# Fitting an antibody to a Streptomyces STAS domain protein

How does a binder grip helices that mix acidic and basic side chains with tyrosines and small nonpolar groups? Covering nonpolar surface is generally favorable, but burying a charge without a partner is costly. This site on a STAS domain-containing protein from Streptomyces poses that problem to an antibody Fv.

Target: MDATKPIVLVIAGHLTPAEVPRFYEELYERLYGELAALPDDFGAAEVICEVGGLVRPNLAAVEVLARLRLDARRRGCRVRLRGAARELRLLLDLVGLGDMAL

Starting Fv: VH: QVQLQQSGPRLVRPSQTLSLTCAISGDSVSNSRVAWSWIRQSPSRGLEWLGRTYYLSKWYNDYAVSVKSRITVNPDTSRNQFTLQLNSVTPEDTALYYCARTGLFPGSGEGAFDYWGQGTLVTVSS VL: QSALTQPASVSGSPGQSITISCTGTSSDFGEYQPVSWYQQHPDKAPKVLLYENSKRPSGVSSRFSGSKSGNTASLTISGLQAEDQADYHCSSEVNVKRFVFGGGTKLTVL

Backbone model:
Amino acid sequence: MDATKPIVLVIAGHLTPAEVPRFYEELYERLYGELAALPDDFGAAEVICEVGGLVRPNLAAVEVLARLRLDARRRGCRVRLRGAARELRLLLDLVGLGDMAL
Amino acid sequence: QVQLQQSGPRLVRPSQTLSLTCAISGDSVSNSRVAWSWIRQSPSRGLEWLGRTYYLSKWYNDYAVSVKSRITVNPDTSRNQFTLQLNSVTPEDTALYYCARTGLFPGSGEGAFDYWGQGTLVTVSS
Amino acid sequence: QSALTQPASVSGSPGQSITISCTGTSSDFGEYQPVSWYQQHPDKAPKVLLYENSKRPSGVSSRFSGSKSGNTASLTISGLQAEDQADYHCSSEVNVKRFVFGGGTKLTVL
Repeated sequence: MDATKPIVLVIAGHLTPAEVPRFYEELYERLYGELAALPDDFGAAEVICEVGGLVRPNLAAVEVLARLRLDARRRGCRVRLRGAARELRLLLDLVGLGDMAL
Repeated sequence: QVQLQQSGPRLVRPSQTLSLTCAISGDSVSNSRVAWSWIRQSPSRGLEWLGRTYYLSKWYNDYAVSVKSRITVNPDTSRNQFTLQLNSVTPEDTALYYCARTGLFPGSGEGAFDYWGQGTLVTVSS
Repeated sequence: QSALTQPASVSGSPGQSITISCTGTSSDFGEYQPVSWYQQHPDKAPKVLLYENSKRPSGVSSRFSGSKSGNTASLTISGLQAEDQADYHCSSEVNVKRFVFGGGTKLTVL
């Protein structure tokens, strides 16, 4: 739709299930901050998550990405993933989220 | 348990600055899960959101387009309160002013004003 | 063009159900923006009834329910009671930067 100023979020490292709540809160805060910094008249936002830095991707990482997609959509944002490794793509496919990956 | 207590003058002359304060108990103005808003109500315009302040790693402000050139909303962490300043007022700024808390996150009252102050009727008149 | 539209007034008899609509323009609102609803009695601050389209805060009667389809949200009050006579307001977020309110609906219980 409107892709003139995509927001880029870098997601890297290894996530454990115990880390998901704090990690997601910080990630959503970064997204919210990026939206808050946009001009008042911006249109719909596209969010590109650079995920090539995820180490040993697992279902905790998928949970973070799924939450982000849902919550960003409520703000009119579309989320796409860039750099998803084969392991992450397989996990996304298993839970029906393979369409997130570019 | 969250309570918002408003204070400030009720009569302001045209061209002056309207200043109101909202004191918070049962929560912190720096609570990163919520934002702190000012809303006004008049017979001609109904409820009108004016602006907010919130803390997400740093302080942010958002302001309604209609007042953006004249409004400032500031937190005061030491007193656990936030303020409204509206410059260059006219009689059209006469309204009942409310402060309110808004949830920022899904599942935590996202976009809802869940606690309101008692209201302050401000009259702008010569 | 971006306002939320509500009927100015609705009425009902005790025990009946009534529904209040809140409609945004398609250019500024779509199916994704969450809607909240507020009840306001005379000389009182508004009180939240519903958030995120249909969720009730603790302490709000299950007689209040909500839904949203496309750019139209609905508040339904079942088992209407005399104390439900009040003004009702809808609100939604326009992106993360701004909020809008509907014009309000006066509910009269006959």

All structures and binding outcomes here are computed, not measured. H: and L: mark the antibody's heavy and light chains, target residues carry no prefix, and numbering is sequential along each chain. Each mutant is built on, and compared with, the best design so far.

## H:R33Y + H:L56Y + L:Y32E

Q: H:Arg33 grazes Glu25, H:Leu56 rests on Glu29 and Tyr32, and L:Tyr32 hydrogen-bonds to Arg73. Gain, loss or no change from these mutations?

A: A large predicted loss, with no reliable pose. Perhaps the new tyrosines fit poorly against the acidic helix.

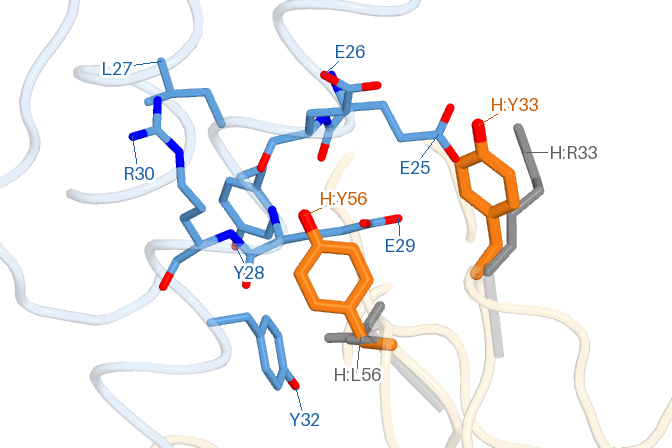
H:L56Y + H:R33Y overlaid on the earlier pose near Glu25, Glu29 and Tyr32, with old side chains gray, new ones orange and target residues blue. Here and below, any dashes link polar atoms that lie close in one sampled model; only those that persist from model to model count as bonds in the text.

## H:F105H + L:K97T

Q: H:Phe105 lies against Tyr28, while L:Lys97 hydrogen-bonds to the backbone of Leu35, Ala36 and Leu38. Should this be considered a gain-of-binding mutant?

A: No, predicted binding falls sharply, and the placement is uncertain. Threonine is probably too short to replace lysine's hydrogen bonds.

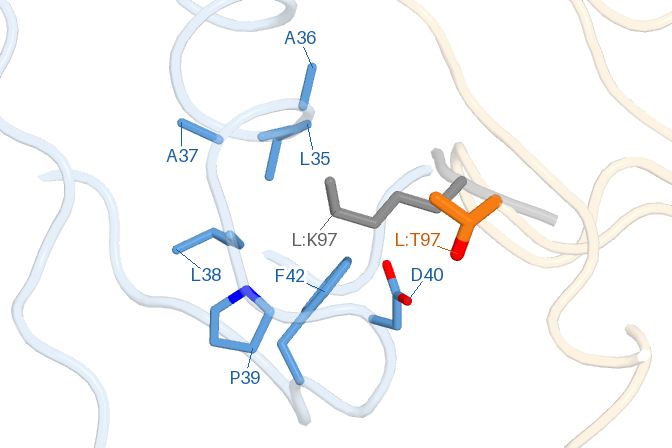
L:K97T beside Leu35, Ala36 and Leu38.

## H:S32Y + H:L104Y

Q: H:Ser32 skims Glu25. H:Leu104 touches Tyr32, and its backbone hydrogen-bonds to Arg75. Do tyrosines here reduce affinity?

A: Yes, modelled affinity decreases. No dependable pose emerges, but the larger rings may crowd the helix.

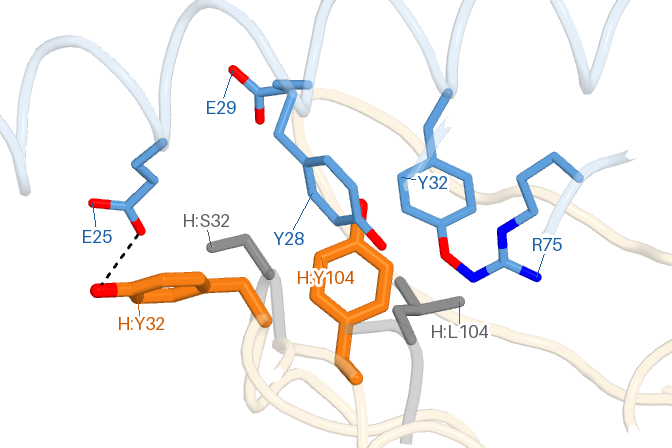
H:L104Y + H:S32Y near Glu25, Tyr32 and Arg75.

## H:S32F + H:L104F

Q: Do phenylalanines at those same positions, beside Glu25 and Tyr32, leave the target bound more firmly?

A: No, far less firmly in the prediction, again without a settled pose. Both aromatic pairs lose, suggesting trouble with bulk rather than tyrosine's hydroxyl.

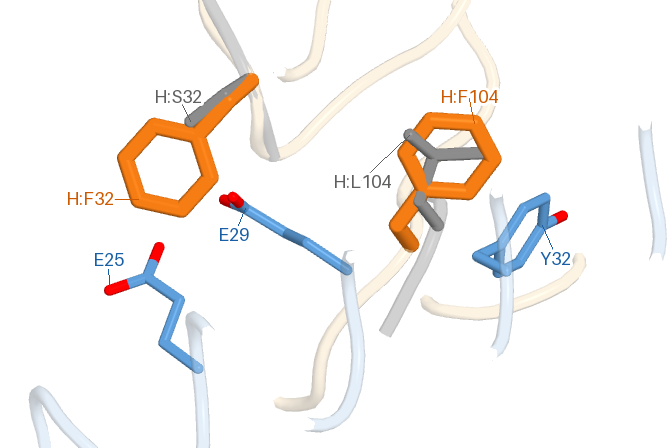
H:L104F + H:S32F overlaid on the earlier pose near Glu25, Glu29 and Tyr32.

## H:Y60F + L:N95G

Q: H:Tyr60 sits on Ala36, and L:Asn95 brushes Asp40 and Phe42. Does trimming both raise, lower or preserve binding?

A: It raises predicted binding, and both mutations carry forward. H:Phe60 covers Ala36 and Ala37, while L:Gly95 makes no lasting contact. A less polar ring plausibly suits the alanine methyl groups, and glycine may relax CDR-L3.

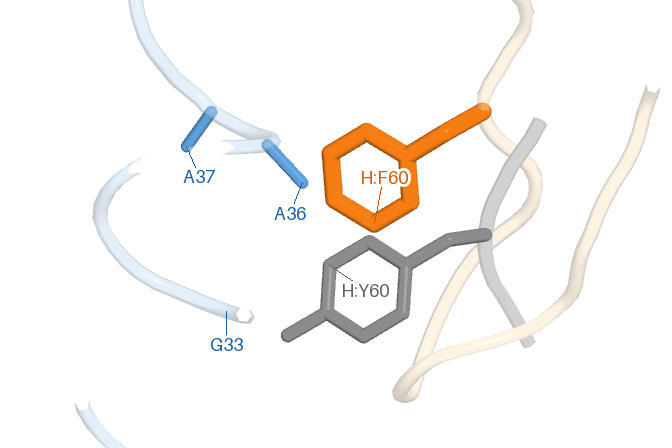
H:Y60F beside Gly33, Ala36 and Ala37.

## H:F60Y + L:V96F

Q: H:Phe60 covers Ala36 and Ala37, and L:Val96 now leans on Phe42. How do these mutations affect the favorability of binding?

A: It is computed to be about the same, so neither is kept. L:Phe96 reaches Leu35, Ala36 and Arg75, while H:Tyr60 gives up Ala37. The effects may cancel.

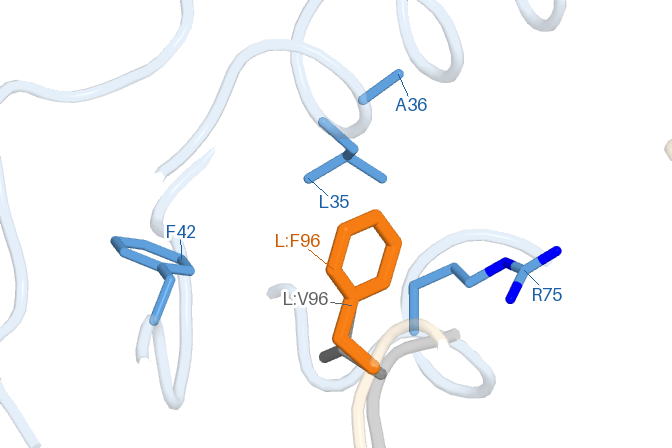
L:V96F among Leu35, Ala36, Phe42 and Arg75.

## H:P106D + L:Q33D

Q: H:Pro106 nestles against Tyr28 and Asp71, and L:Gln33 hydrogen-bonds to Arg74's backbone. Gain, loss or no change from two aspartates?

A: A large predicted loss, with no trustworthy pose. H:Asp106 might repel Asp71, and removing proline could loosen CDR-H3.

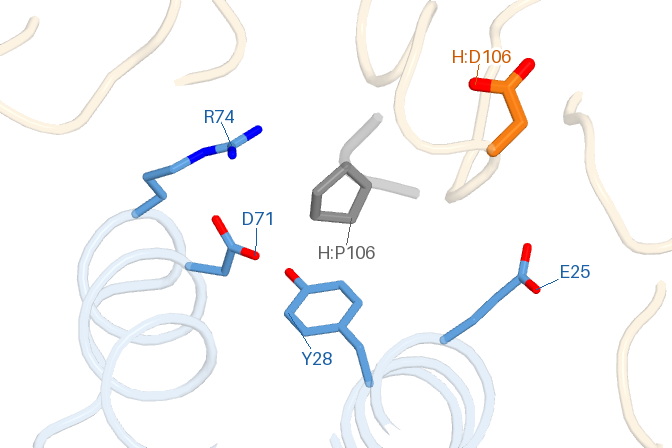
H:P106D overlaid on the earlier pose near Tyr28 and Asp71.

## H:F105R + L:Y32D + L:V96F

Q: H:Phe105 contacts Tyr28, Glu29 and Tyr32; L:Tyr32 hydrogen-bonds to Arg73; L:Val96 touches Phe42. Is this a gain-of-binding mutant?

A: Yes, it gains predicted binding, and all three mutations stay. H:Arg105 lies along Glu25 and forms a salt bridge with Glu29, which H:Arg33 relinquishes. L:Asp32 pairs with Arg73 and touches Arg74. L:Phe96 spreads across Tyr32, Leu35, Ala36 and Arg75. Matching charges on both patches probably helps, though the ring may also contribute.

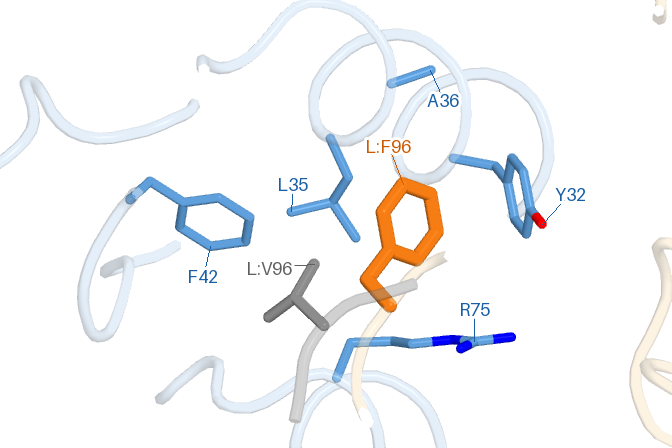
L:V96F among Tyr32, Leu35, Ala36 and Arg75.

## H:F60Y + H:E110D + L:F96Q

Q: H:Phe60 covers the alanines, H:Glu110 engages Tyr28, Arg74 and Arg75, and L:Phe96 occupies the Leu35 patch. Do these mutations reduce affinity?

A: Yes, expected affinity decreases. H:Tyr60 retains both alanines, but H:Asp110 keeps only the Arg75 salt bridge, and L:Gln96 trades packing for a hydrogen bond to Arg75's backbone. Shorter reach and lost nonpolar contact are likely costs.

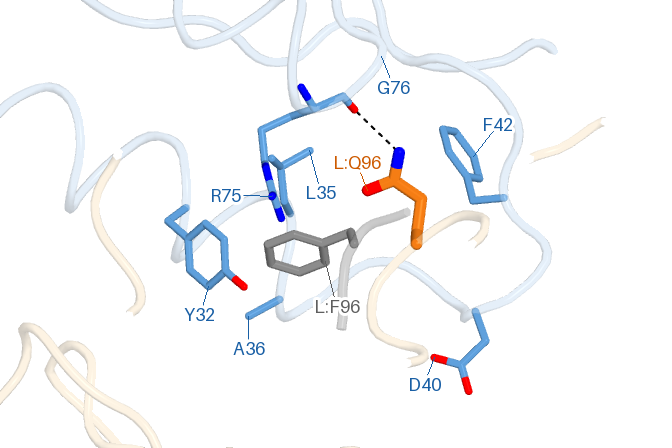
L:F96Q near Tyr32, Leu35, Ala36 and Arg75.

## H:R52Y + H:R105H

Q: H:Arg52 hydrogen-bonds to Tyr32, and H:Arg105 pairs with Glu29. Does replacing both leave the target held more firmly?

A: No, much less firmly as modelled, with the pose unresolved. Histidine, shorter and mostly neutral, is probably a poor partner for Glu29.

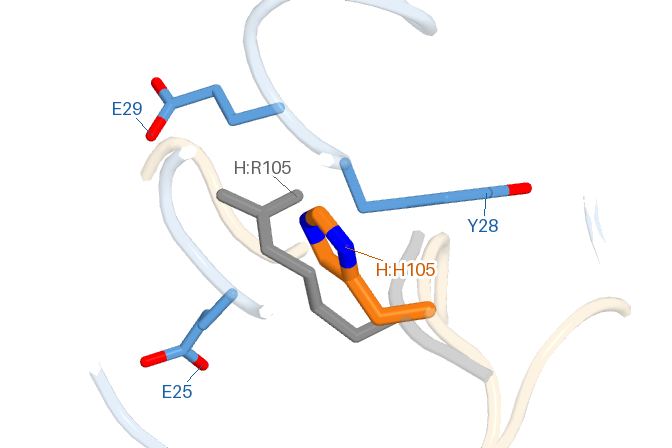
H:R105H overlaid on the earlier pose near Glu25, Tyr28 and Glu29.

## H:P106L + L:D32L + L:F96Y

Q: H:Pro106 meets Tyr28 and Asp71, L:Asp32 pairs with Arg73, and L:Phe96 covers the Leu35 patch. Is binding raised, lowered or preserved?

A: Predicted binding is greatly lowered, and the new contacts are uncertain. Leucine cannot keep the Arg73 salt bridge, which may be part of the cost.

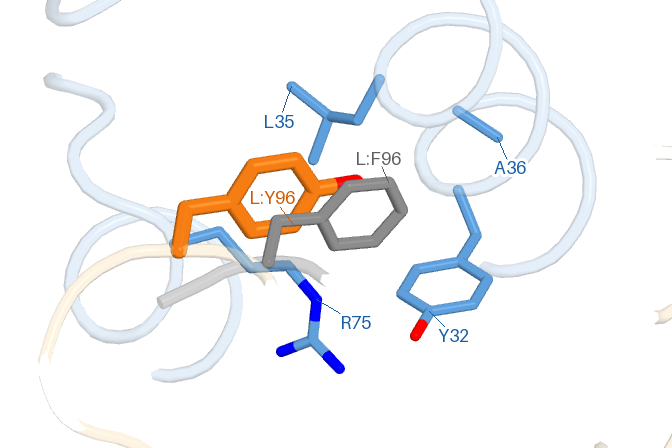
L:F96Y beside Tyr32, Leu35, Ala36 and Arg75.

## H:R33K + L:P34A + L:K97Q

Q: H:Arg33 now pairs with Glu25, L:Pro34 grazes Arg74, and L:Lys97 holds Ala36 and Asp40. How is the favorability of binding affected?

A: It is predicted to drop steeply. There is no clear pose, but neutral glutamine would forfeit the Asp40 salt bridge, a possible cause.

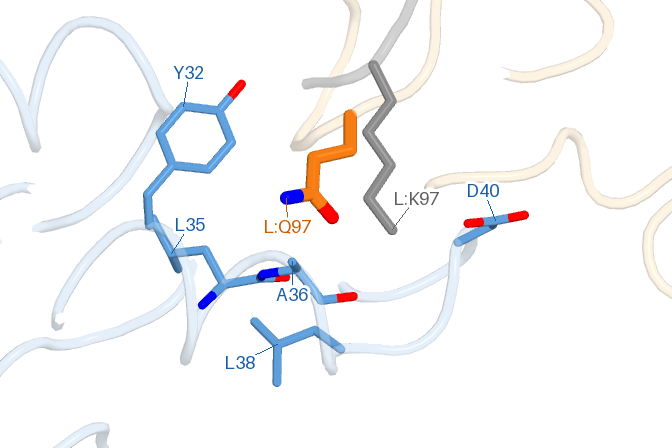
L:K97Q near Ala36 and Asp40.

## H:L104I + L:P34D

Q: H:Leu104 rests on Tyr32, and L:Pro34 scarcely reaches Arg74. Gain, loss or no change?

A: A predicted gain, and both mutations are kept. H:Ile104 stays on Tyr32, while L:Asp34 takes over the Arg74 salt bridge from H:Glu110. Arg75 loses L:Phe96 but gains packing from H:Glu110 and L:Glu93, plus a hydrogen bond from L:Gly95's backbone. Giving Arg74 its own acid may be the benefit, although neither mutation is tested alone.

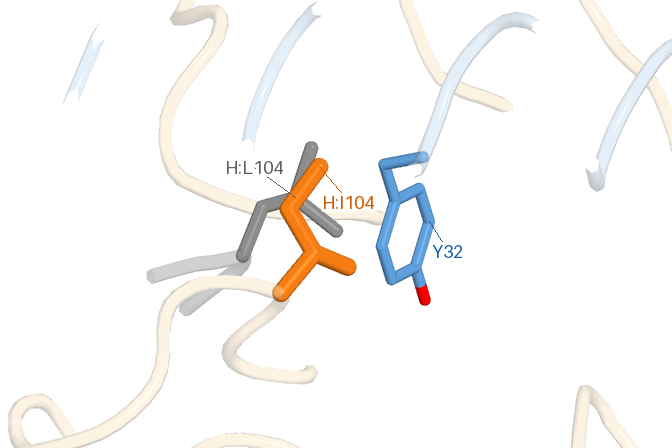
H:L104I beside Tyr32.

## H:R33M + H:P106T + L:K97R

Q: H:Arg33 pairs with Glu25, H:Pro106 abuts Tyr28 and Asp71, and L:Lys97 pairs with Asp40. Does this mutant gain binding?

A: No, computed binding falls heavily, with no convincing pose. Losing the charge opposite Glu25, or proline's rigidity, could be responsible.

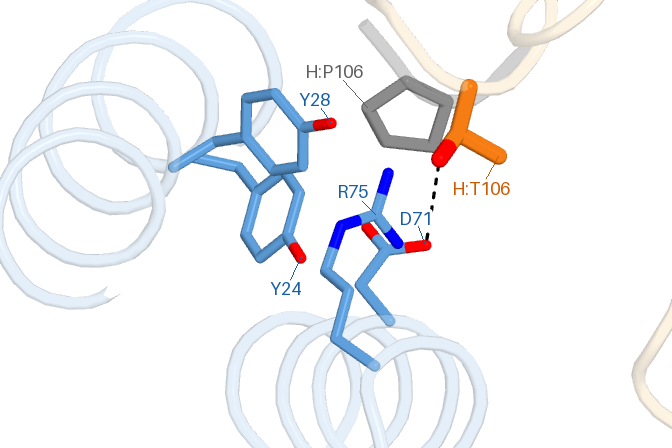
H:P106T near Tyr28 and Asp71.

## H:R52M + L:G95W

Q: H:Arg52 hydrogen-bonds to Tyr32, and L:Gly95's backbone to Arg75. Do these mutations reduce affinity?

A: Yes, predicted affinity plunges, and the placement is doubtful. Methionine probably loses the bond to Tyr32, and tryptophan may not fit where glycine does.

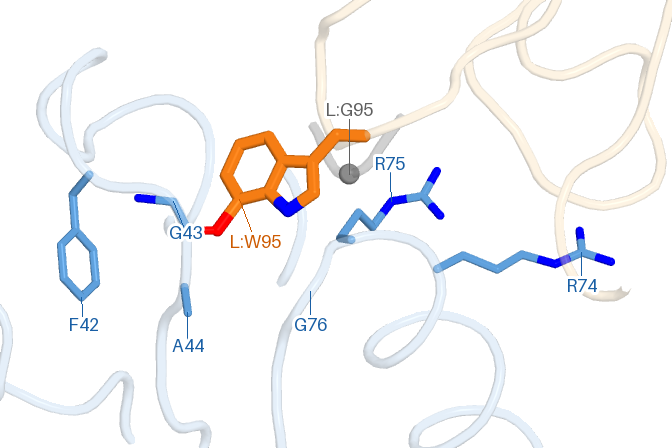
L:G95W near Phe42, Arg75 and Gly76.

## H:R52L + L:E93D + L:G95R

Q: H:Arg52 bonds to Tyr32, while L:Glu93 and L:Gly95 both hold Arg75. Does this mutant bind more firmly?

A: No, it is expected to bind far less firmly, and its pose is unreliable. A shorter acid and an added positive charge may both disfavor Arg75.

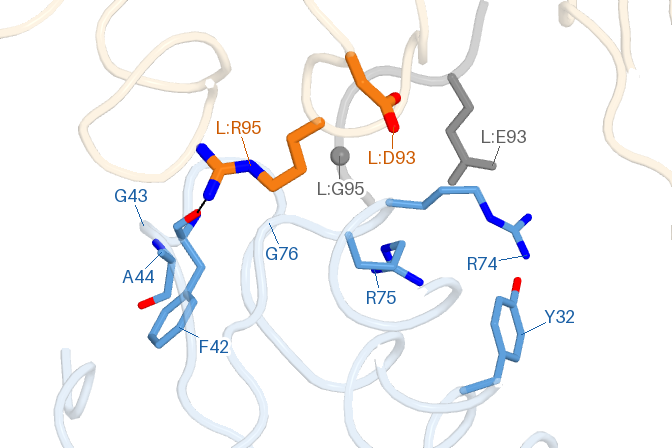
L:G95R + L:E93D near Phe42, Arg74 and Arg75.

## What this target wants

The best design overall carries H:Y60F + H:L104I + H:F105R + L:Y32D + L:P34D + L:N95G + L:V96F. It is predicted to bind far better than the start, with a confidently modelled interface.

Final Fv: VH: QVQLQQSGPRLVRPSQTLSLTCAISGDSVSNSRVAWSWIRQSPSRGLEWLGRTYYLSKWFNDYAVSVKSRITVNPDTSRNQFTLQLNSVTPEDTALYYCARTGIRPGSGEGAFDYWGQGTLVTVSS VL: QSALTQPASVSGSPGQSITISCTGTSSDFGEDQDVSWYQQHPDKAPKVLLYENSKRPSGVSSRFSGSKSGNTASLTISGLQAEDQADYHCSSEVGFKRFVFGGGTKLTVL

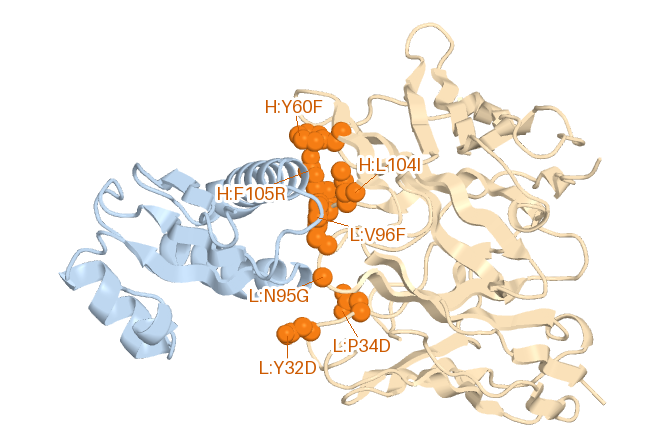
The final complex, with the target pale blue, the binder pale orange and mutated side chains as orange spheres.

The predictions favor opposite charges around a nonpolar center. H:Arg33 and H:Arg105 face the Glu25 and Glu29 patch, while H:Lys68 and L:Lys97 meet Asp40. Acids answer the target's arginines: L:Asp32 for Arg73, L:Asp34 for Arg74, and the longer L:Glu93 and H:Glu110 for Arg75.

Between them, the surface from Tyr32 to Ala37 suits rings at H:Tyr54, H:Phe60 and L:Phe96, aliphatic chains at H:Leu56 and H:Ile104, and a hydrogen bond from H:Arg52. Compact H:Pro106 fits against Tyr28, and L:Gly95 offers its backbone to Arg75.

The predictions disfavor mutants that put rings at both H:32 and H:104, add bulk at L:95, or replace H:Arg33, H:Arg52, H:Pro106 or L:Lys97. Because these mutations always come in combination, each warning about a single position remains an inference.